# Mutating a minibinder against a Panacea domain-containing protein

The target is a Panacea domain-containing protein from Lacticaseibacillus baoqingensis.

Target sequence: MLSGMTVANAVIEYLATQDKHIQNLLLQKTLYYLNADKMIATNGEEALIADNFEKWSYGPVDPEVYQTYRKYGSQAIPAPEPETIDDFLTSEAKLDSGHYYQDKITDSDTLKRIRKVSEAIFDHYQQKPFDLVQKTHDEPAWKEAENEIKSGHLHIKYQNNEIYQFLKQEGLKSWLNLDI

Starting binder sequence: MSERDFIEKLITFLGAFAAENPESENYERAKRIKEEFDSGELDLSNAEWLARAADILLSIKEERARQ

In silico complex, binder last:
């Protein structure tokens, strides 16, 4: 499993090489569905992201990734956020290869899915991100927690099994109306 | 990322390192550059602050490799 920030920075970097600049709201949903995609591909045996997703008013959120990118509000995220010594050294030396963050993802099949799914979500939902929020609200995991969320409870966690069971049954391609 | 945003992130990272690692051989250098930045004493008009920050980062990396 990878950290949410590792996957987030790979997504931001990849989309930027395609001249596509994702905002934080769509990034959170992208991470959530990338995690589901991995669980579906592995029959529920393996998740992509080690972080816990939380149930927020606007759907699933990885809190660490959210906090990192909240400073941009609704604006496009201009670049991956350096976290490690090497990230800062790479940025300082201006040795941006366009694949530095993606290279941290060593499994080629995983990286291919990250690229494909993130780009499909961007292309379909960037102009209508609340349609994707509504999709997350229509999932049993969020729907069953709706009253708790609306009452102001914080840190309500998704369980991987509740994500997997519904989206496995629906099929991610069909649920999101994407060619993935 | 703006140049100002990068400066602030790098210095914040070094300050956080110092706060979490008081026994590090890099403690004083990381702490001092953060203090100079916060007080407005750090000269940002040329590349000397960045070379200094990069040297601290490399030293921390070397220190971690020995552990």
């Amino acid at each position: 499993m990878l950290s949410g920030m590792t996957v987030a920075n790979a997504v931001i970097e990849y989309l930027a090489t395609q001249d596509k600049h994702i905002q934080n709201l769509l990034l959170q949903k992208t991470l959530y569905y990338l995690n589901a995609d991995k669980m579906i591909a592995t029959n529920g045996e393996e998740a992509l992201i080690a972080d816990n997703f939380e149930k927020w008013s606007y759907g699933p959120v990885d809190p660490e990734v959210y906090q990192t990118y909240r400073k941009y509000g609704s604006q496009a995220i201009p670049a991956p956020e350096p976290e490690t010594i090497d990230d800062f050294l790479t940025s300082e030396a201006k040795l941006d290869s366009g694949h530095y963050y993606q290279d941290k993802i060593t499994d080629s099949d995983t990286l291919k899915r990250i690229r494909k799914v993130s780009e499909a979500i961007f292309d379909h939902y960037q102009q209508k991100p609340f349609d994707l929020v509504q999709k997350t609200h229509d999932e049993p995991a969020w729907k069953e927690a709706e009253n708790e969320i609306k009452s102001g409870h914080l840190h309500i966690k998704y369980q991987n099994n509740e994500i997997y069971q519904f989206l496995k049954q629906e099929g991610l391609k069909s649920w999101l109306n994407l060619d993935i | 990322m703006s140049e100002r945003d990068f400066i602030e992130k790098l210095i914040t990272f070094l300050g956080a390192f110092a706060a979490e690692n008081p026994e590090s051989e890099n403690y004083e250098r990381a702490k001092r550059i953060k203090e100079e930045f916060d007080s407005g004493e750090l000269d940002l008009s040329n590349a000397e602050w960045l070379a200094r920050a990069a040297d601290i980062l490399l030293s921390i990396k070397e220190e971690r490799a020995r552990q």

All structures and binding effects described here are computed, not measured.

## p.Leu57Val

The first mutant puts valine in place of Leu57, which sits in the binder's third helix and touches the target's Ile85 and Leu89. After p.Leu57Val, the predicted affinity for the target is lower, so the starting design remains the parent. The mutant has no reliable modelled position on the target. Valine is hydrophobic but shorter than leucine, and probably cannot reach as well across these two target side chains.

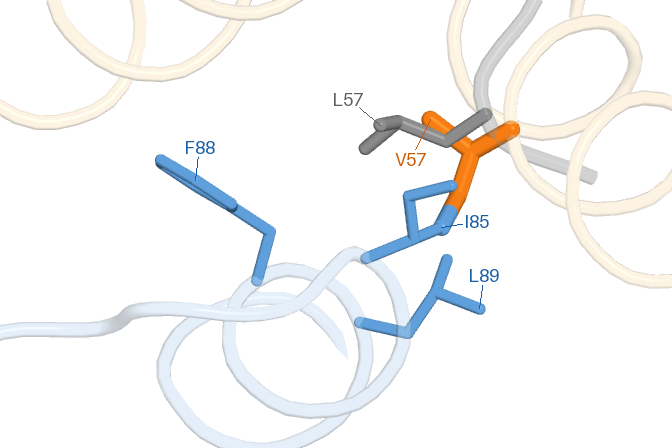
The p.Leu57Val site, with the old side chain in gray, the new one in orange, and target residues Ile85, Phe88 and Leu89 in blue. Throughout, dashed lines are the polar contacts of just the one model drawn; the text follows the consensus of the predictions, so the two can differ.

## p.Lys9Tyr

Lys9, in the binder's first helix, becomes tyrosine. The lysine touches target Phe88 and forms a salt bridge with target Glu81, while lying near the like charge of target Lys71. What p.Lys9Tyr produces is weaker predicted binding, and the parent stays. The new contacts are uncertain. The mutation removes both an attraction and a repulsion, so charge offers no simple explanation; the rigid ring may be too bulky here.

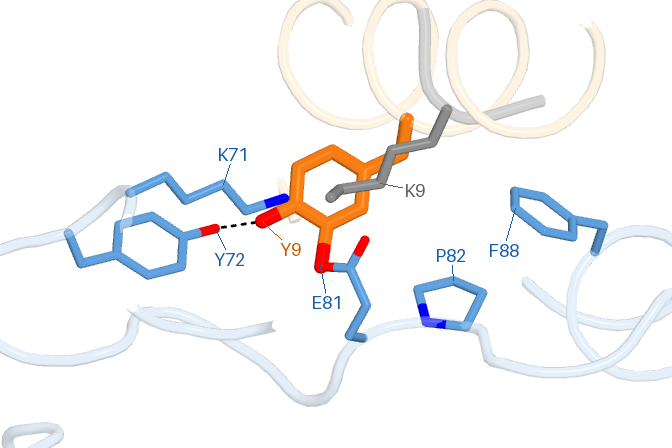
The p.Lys9Tyr site with target residues Lys71, Tyr72, Glu81, Pro82 and Phe88.

## p.Lys9Ala and p.Phe13Ala

Two first-helix residues of the binder become alanine together: Lys9, which meets target Glu81 and Phe88, and Phe13, which lies against target Ile85 and Phe88. The double mutant gains predicted affinity and becomes the parent.

Binder Ala9 only grazes target Pro82 and Phe88, while binder Ala13 touches target Thr84, Ile85 and Phe88. Elsewhere, binder Asp5 gains a salt bridge with target Lys71, and binder Leu14 and Phe17 reach target Ile85. Binder Phe6, Leu50 and Leu58 lose their respective contacts with target Ser91, Glu92 and Leu89. Smaller side chains seem to let the helix settle differently against the target, though neither mutation can be credited alone.

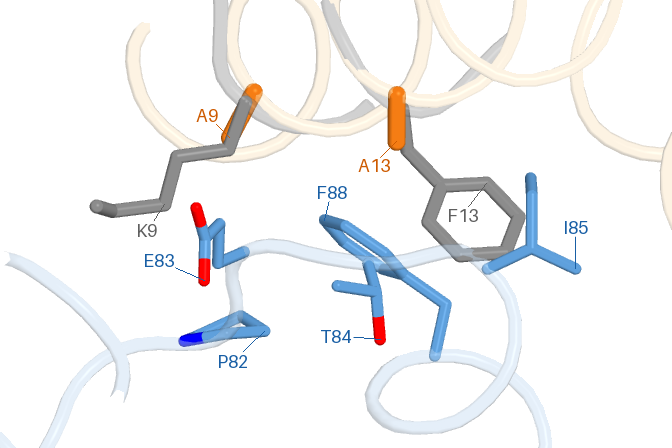
The p.Lys9Ala and p.Phe13Ala sites, with the old binder laid onto the new pose, beside target Pro82, Glu83, Thr84, Ile85 and Phe88.

## p.Asp5Asn and p.Arg64Tyr

This mutant turns binder Asp5, in the first helix, into asparagine and binder Arg64, in the third, into tyrosine. In the parent they form salt bridges with target Lys71 and Asp86, respectively. Once both mutations are made, the binder is predicted to hold the target more loosely, and neither is kept. Binder Asn5 still touches target Lys71, and binder Tyr64 rests on target Leu89. These neutral contacts probably fail to replace the charge pairs, but the two effects cannot be separated.

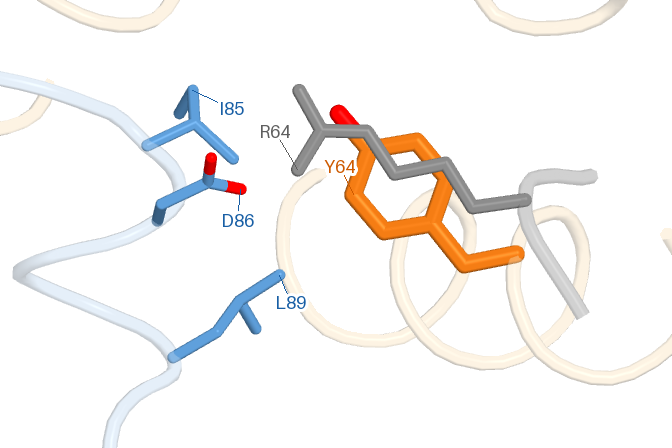
The p.Arg64Tyr site with target residues Ile85, Asp86 and Leu89.

## p.Asp5Tyr

Here only binder Asp5, the salt-bridge partner of target Lys71, changes, this time to tyrosine. When it comes to p.Asp5Tyr, predicted binding gets worse, so aspartate stays. No dependable arrangement of the complex emerges. A likely reason is that tyrosine has no negative charge to offer the lysine, although its size could also matter.

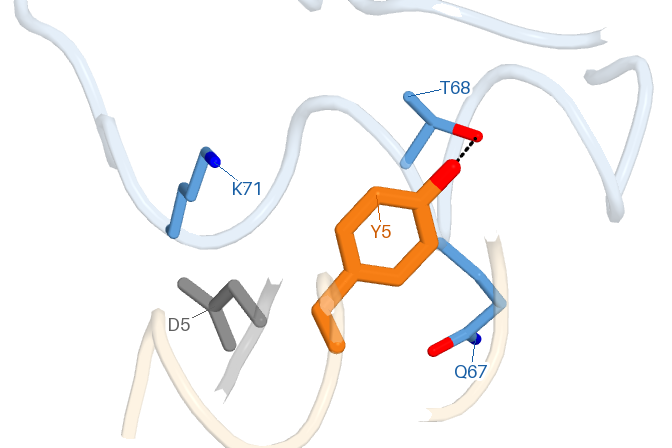
The p.Asp5Tyr site with target residues Gln67, Thr68 and Lys71.

## p.Leu10Asn

Asparagine replaces binder Leu10, a first-helix residue that leans on target Phe88. After p.Leu10Asn, the computed affinity is far lower, and the mutation is dropped. The mutant cannot be placed on the target with confidence. Leucine gives the aromatic ring a nonpolar surface, whereas an amide buried there would probably give up water without finding new hydrogen-bond partners.

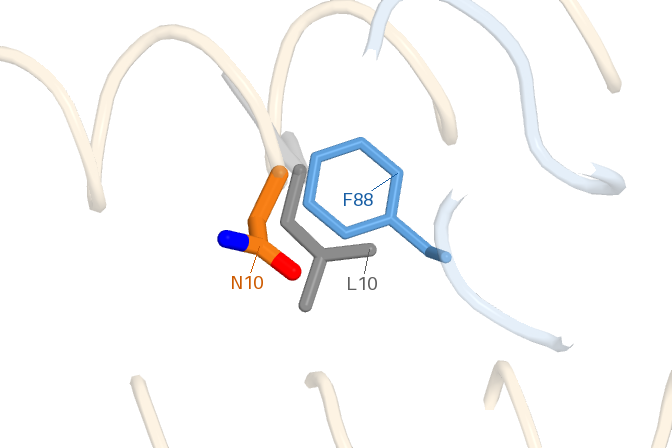
The p.Leu10Asn mutant laid onto the parent's pose, beside target Phe88.

## p.Phe6Val

Binder Phe6, a helical turn before Leu10, also touches target Phe88 and is now changed to valine. The predicted result of p.Phe6Val is much weaker binding, and the parent is retained. The modelled complex is too uncertain to show new contacts. Valine presumably cannot reproduce the reach and broad surface of an aromatic ring, and its branching next to the backbone suits a helix less well.

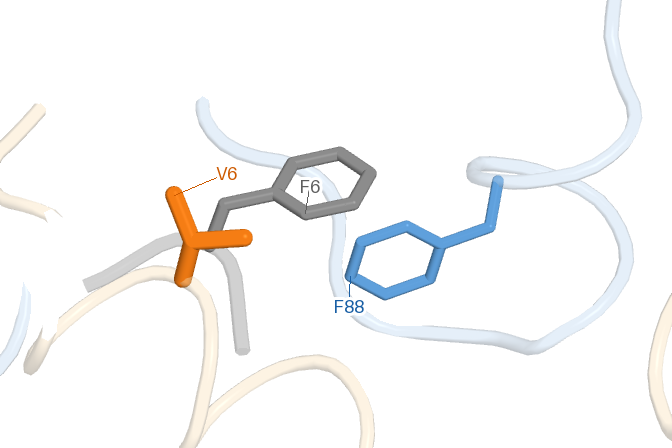
The p.Phe6Val site with target Phe88.

## p.Ala13Lys

Lysine takes the place of binder Ala13, whose methyl group sits among target Thr84, Ile85 and Phe88. The p.Ala13Lys mutant loses a great deal of predicted affinity and is set aside. Its position on the target is unresolved. A long, charged side chain probably has too little room in this largely nonpolar spot.

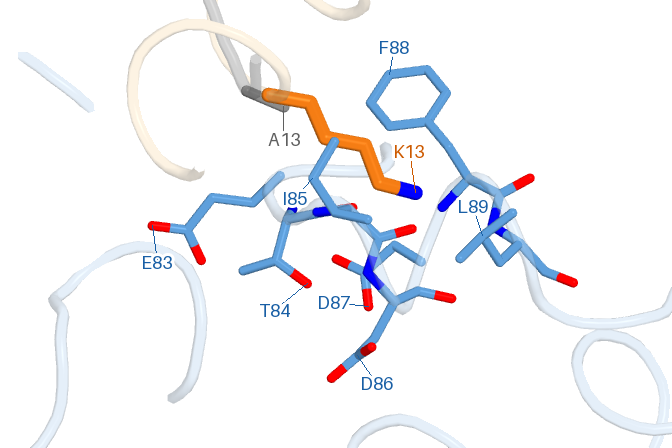
The p.Ala13Lys mutant laid onto the parent's pose, with target residues Glu83 through Leu89.

## p.Leu10Phe

Binder Leu10, in contact with target Phe88, now becomes phenylalanine. With p.Leu10Phe in place, the binder is expected to bind far more loosely, so leucine stays. No trustworthy pose is available to inspect. Since both a polar amide and a larger hydrophobic ring fare badly, this position seems to need leucine's shape as well as its nonpolar character.

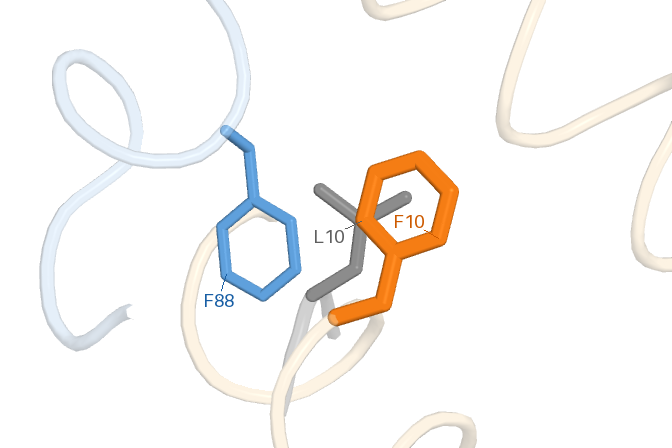
The p.Leu10Phe site with target Phe88.

## p.Phe6Tyr

This mutation adds a hydroxyl to binder Phe6, the first-helix ring lying against target Phe88. With p.Phe6Tyr, predicted binding gets much better, and the mutant becomes the parent, carrying both earlier alanines. Binder Tyr6 keeps the contact with target Phe88, and binder Asp5 now nestles against its salt-bridge partner, target Lys71. Tyrosine preserves the aromatic surface that valine lacks, but these contacts do not explain so large a gain.

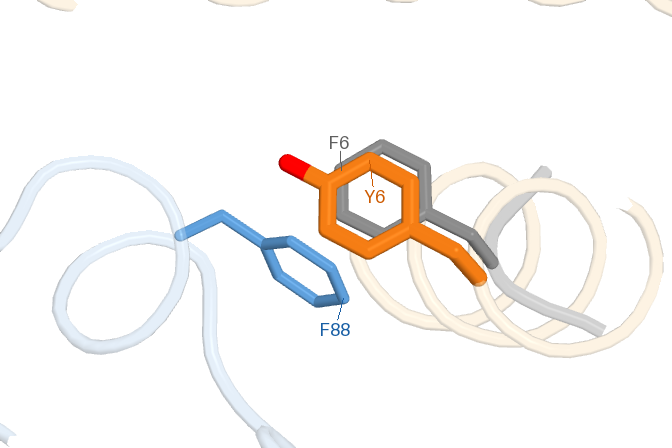
The p.Phe6Tyr site with target Phe88.

## p.Ala13Asp

Binder Ala13, which touches target Thr84 and Phe88 in the new parent, becomes aspartate. After p.Ala13Asp, the modelled affinity is far lower, and alanine is retained. The new contacts cannot be assigned reliably. With both lysine and aspartate disfavored, the difficulty is probably added bulk or the burial of a charge, whatever its sign.

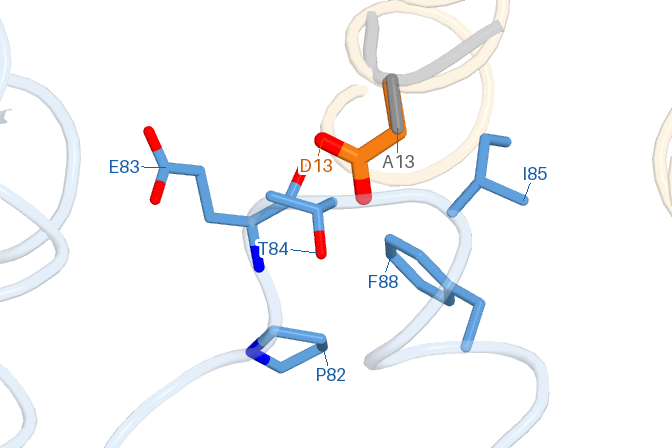
The p.Ala13Asp mutant laid onto the parent's pose, with target Pro82, Glu83, Thr84, Ile85 and Phe88.

## p.Ala13His

Histidine now replaces binder Ala13 beside target Thr84 and Phe88. What p.Ala13His produces is much weaker computed binding, leaving the parent unchanged. The mutant finds no convincing fit on the target. Histidine is mostly uncharged at neutral pH, which points toward crowding as the problem it shares with lysine and aspartate.

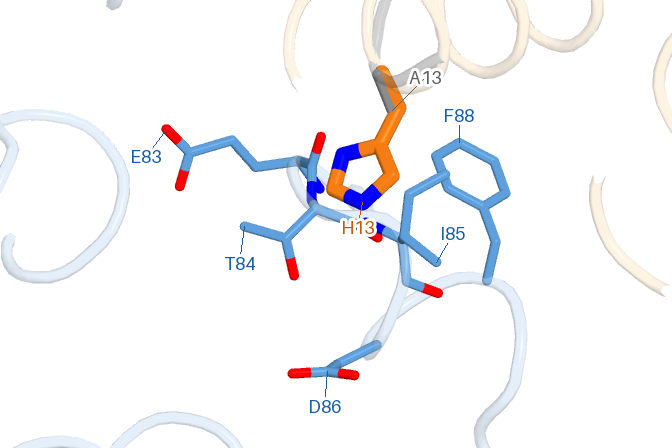
The p.Ala13His mutant laid onto the parent's pose, with target Glu83, Thr84, Ile85, Asp86 and Phe88.

## p.Ala13Val and p.Phe17Asn

Binder Ala13, next to target Thr84 and Phe88, becomes valine, while binder Phe17, a turn further along and touching target Ile85, becomes asparagine. This mutant loses much of its predicted affinity and is not carried forward. Its binding geometry is uncertain. Valine may crowd a tight spot, and asparagine may uncover the target's isoleucine; either or both could be responsible.

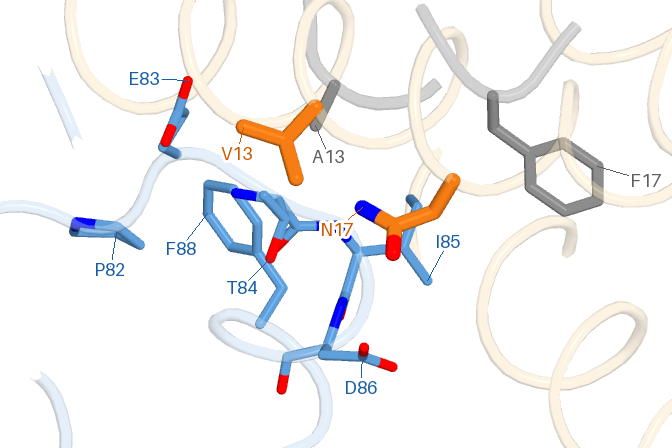
The p.Ala13Val and p.Phe17Asn mutant laid onto the parent's pose, with target Pro82 through Asp86 and Phe88.

## p.Arg64Lys

Lysine replaces binder Arg64, the third-helix partner of target Asp86. Once p.Arg64Lys is introduced, the binder is predicted to bind far more loosely, so arginine stays. Binder Lys64 still forms the salt bridge and also touches target Leu89, so the contacts do not account for the loss. One possibility is that arginine's flat guanidinium group offers better hydrogen-bond geometry than lysine's single amino group.

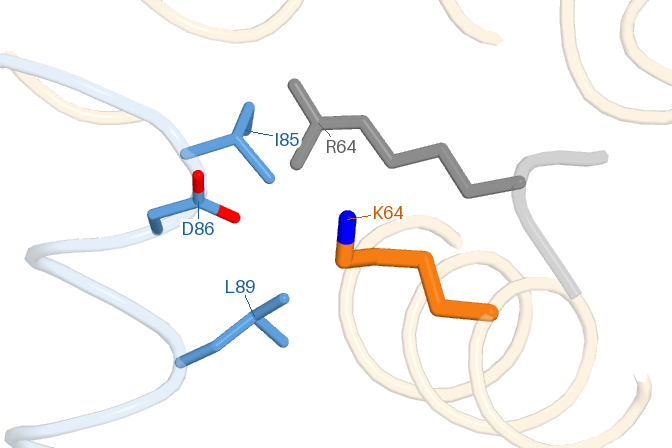
The p.Arg64Lys site with target residues Ile85, Asp86 and Leu89.

## p.Arg64Glu

Binder Arg64, paired with target Asp86, is next changed to glutamate. In the case of p.Arg64Glu, modelled binding gets much worse, and the parent stands. No well-defined complex is predicted. Glutamate, like tyrosine and lysine, lacks the guanidinium group, and its negative charge probably also repels the target's aspartate.

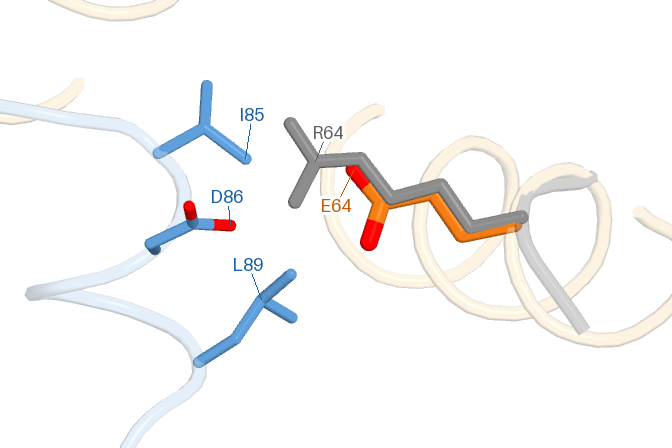
The p.Arg64Glu site with target residues Ile85, Asp86 and Leu89.

## p.Leu58Gln

Glutamine replaces binder Leu58, a third-helix residue with no consistent target contact in the parent. After p.Leu58Gln, the predicted affinity is higher, and this mutant becomes the parent. Binder Gln58 makes no lasting contact either, so the interface does not explain the gain. A polar, helix-compatible side chain may simply suit a position that no longer lies against the target.

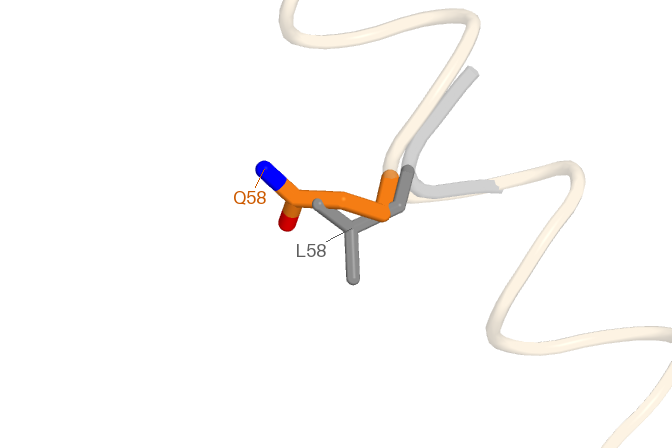
The p.Leu58Gln site, with no target residue near enough to be drawn.

## p.Lys61Asn

Binder Lys61, in the third helix, rests against target Leu89 in the parent and is changed to asparagine. The mutation produces much weaker predicted binding and is not kept. The mutant's placement is too doubtful to reveal contacts. Lysine's long hydrocarbon stem can serve as a hydrophobic surface, which the shorter, less helix-friendly asparagine probably cannot supply.

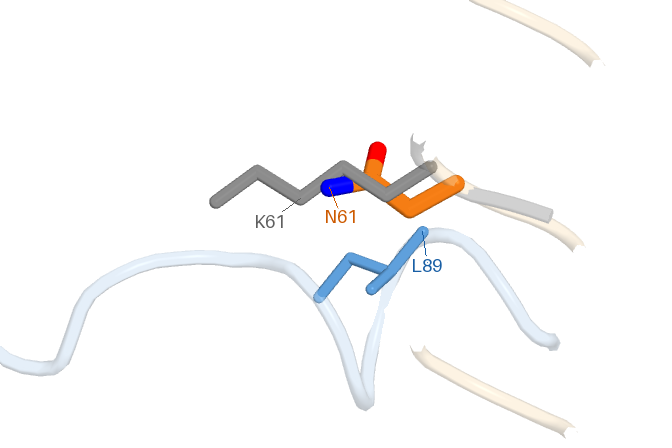
The p.Lys61Asn site with target Leu89.

## What this target wants from a binder

The best design carries p.Phe6Tyr, p.Lys9Ala, p.Phe13Ala and p.Leu58Gln. It is predicted to bind far better than the starting design, and its interface is modelled with confidence.

Best binder sequence: MSERDYIEALITALGAFAAENPESENYERAKRIKEEFDSGELDLSNAEWLARAADILQSIKEERARQ

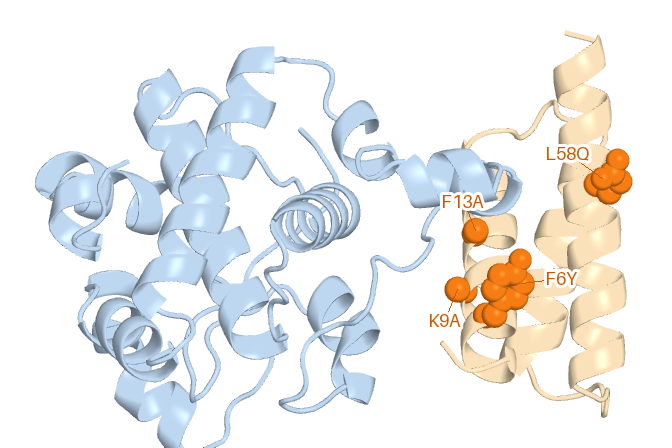
The whole final complex, with the target in pale blue, the binder in pale orange, and side chains that differ from the start as orange spheres.

The predictions favor a closely fitted hydrophobic face around target Ile85, Phe88 and Leu89. Against target Phe88, they prefer an aromatic ring at binder position 6, with tyrosine the best tried, and leucine at position 10. Binder Leu14, Phe17 and Ile60 cover target Ile85, though none is tested alone. Binder Leu57 spans all three target residues and binder Lys61 meets target Leu89; both do better than the shorter replacements tried.

Small side chains appear just as important. Alanines at binder positions 9 and 13 are favored as a pair, and every mutant that enlarges Ala13 is predicted to bind far more weakly. Around this core, the predictions favor binder Asp5 opposite target Lys71 and binder Arg64 opposite target Asp86, where even lysine is a poor substitute. Away from the contacts, glutamine is preferred to leucine at binder position 58.

The changes to avoid in the binder, on these predictions, are bulk or charge at position 13, a polar or aromatic replacement at 10, loss of the ring at 6, shorter side chains at 57 and 61, and removal of either salt bridge.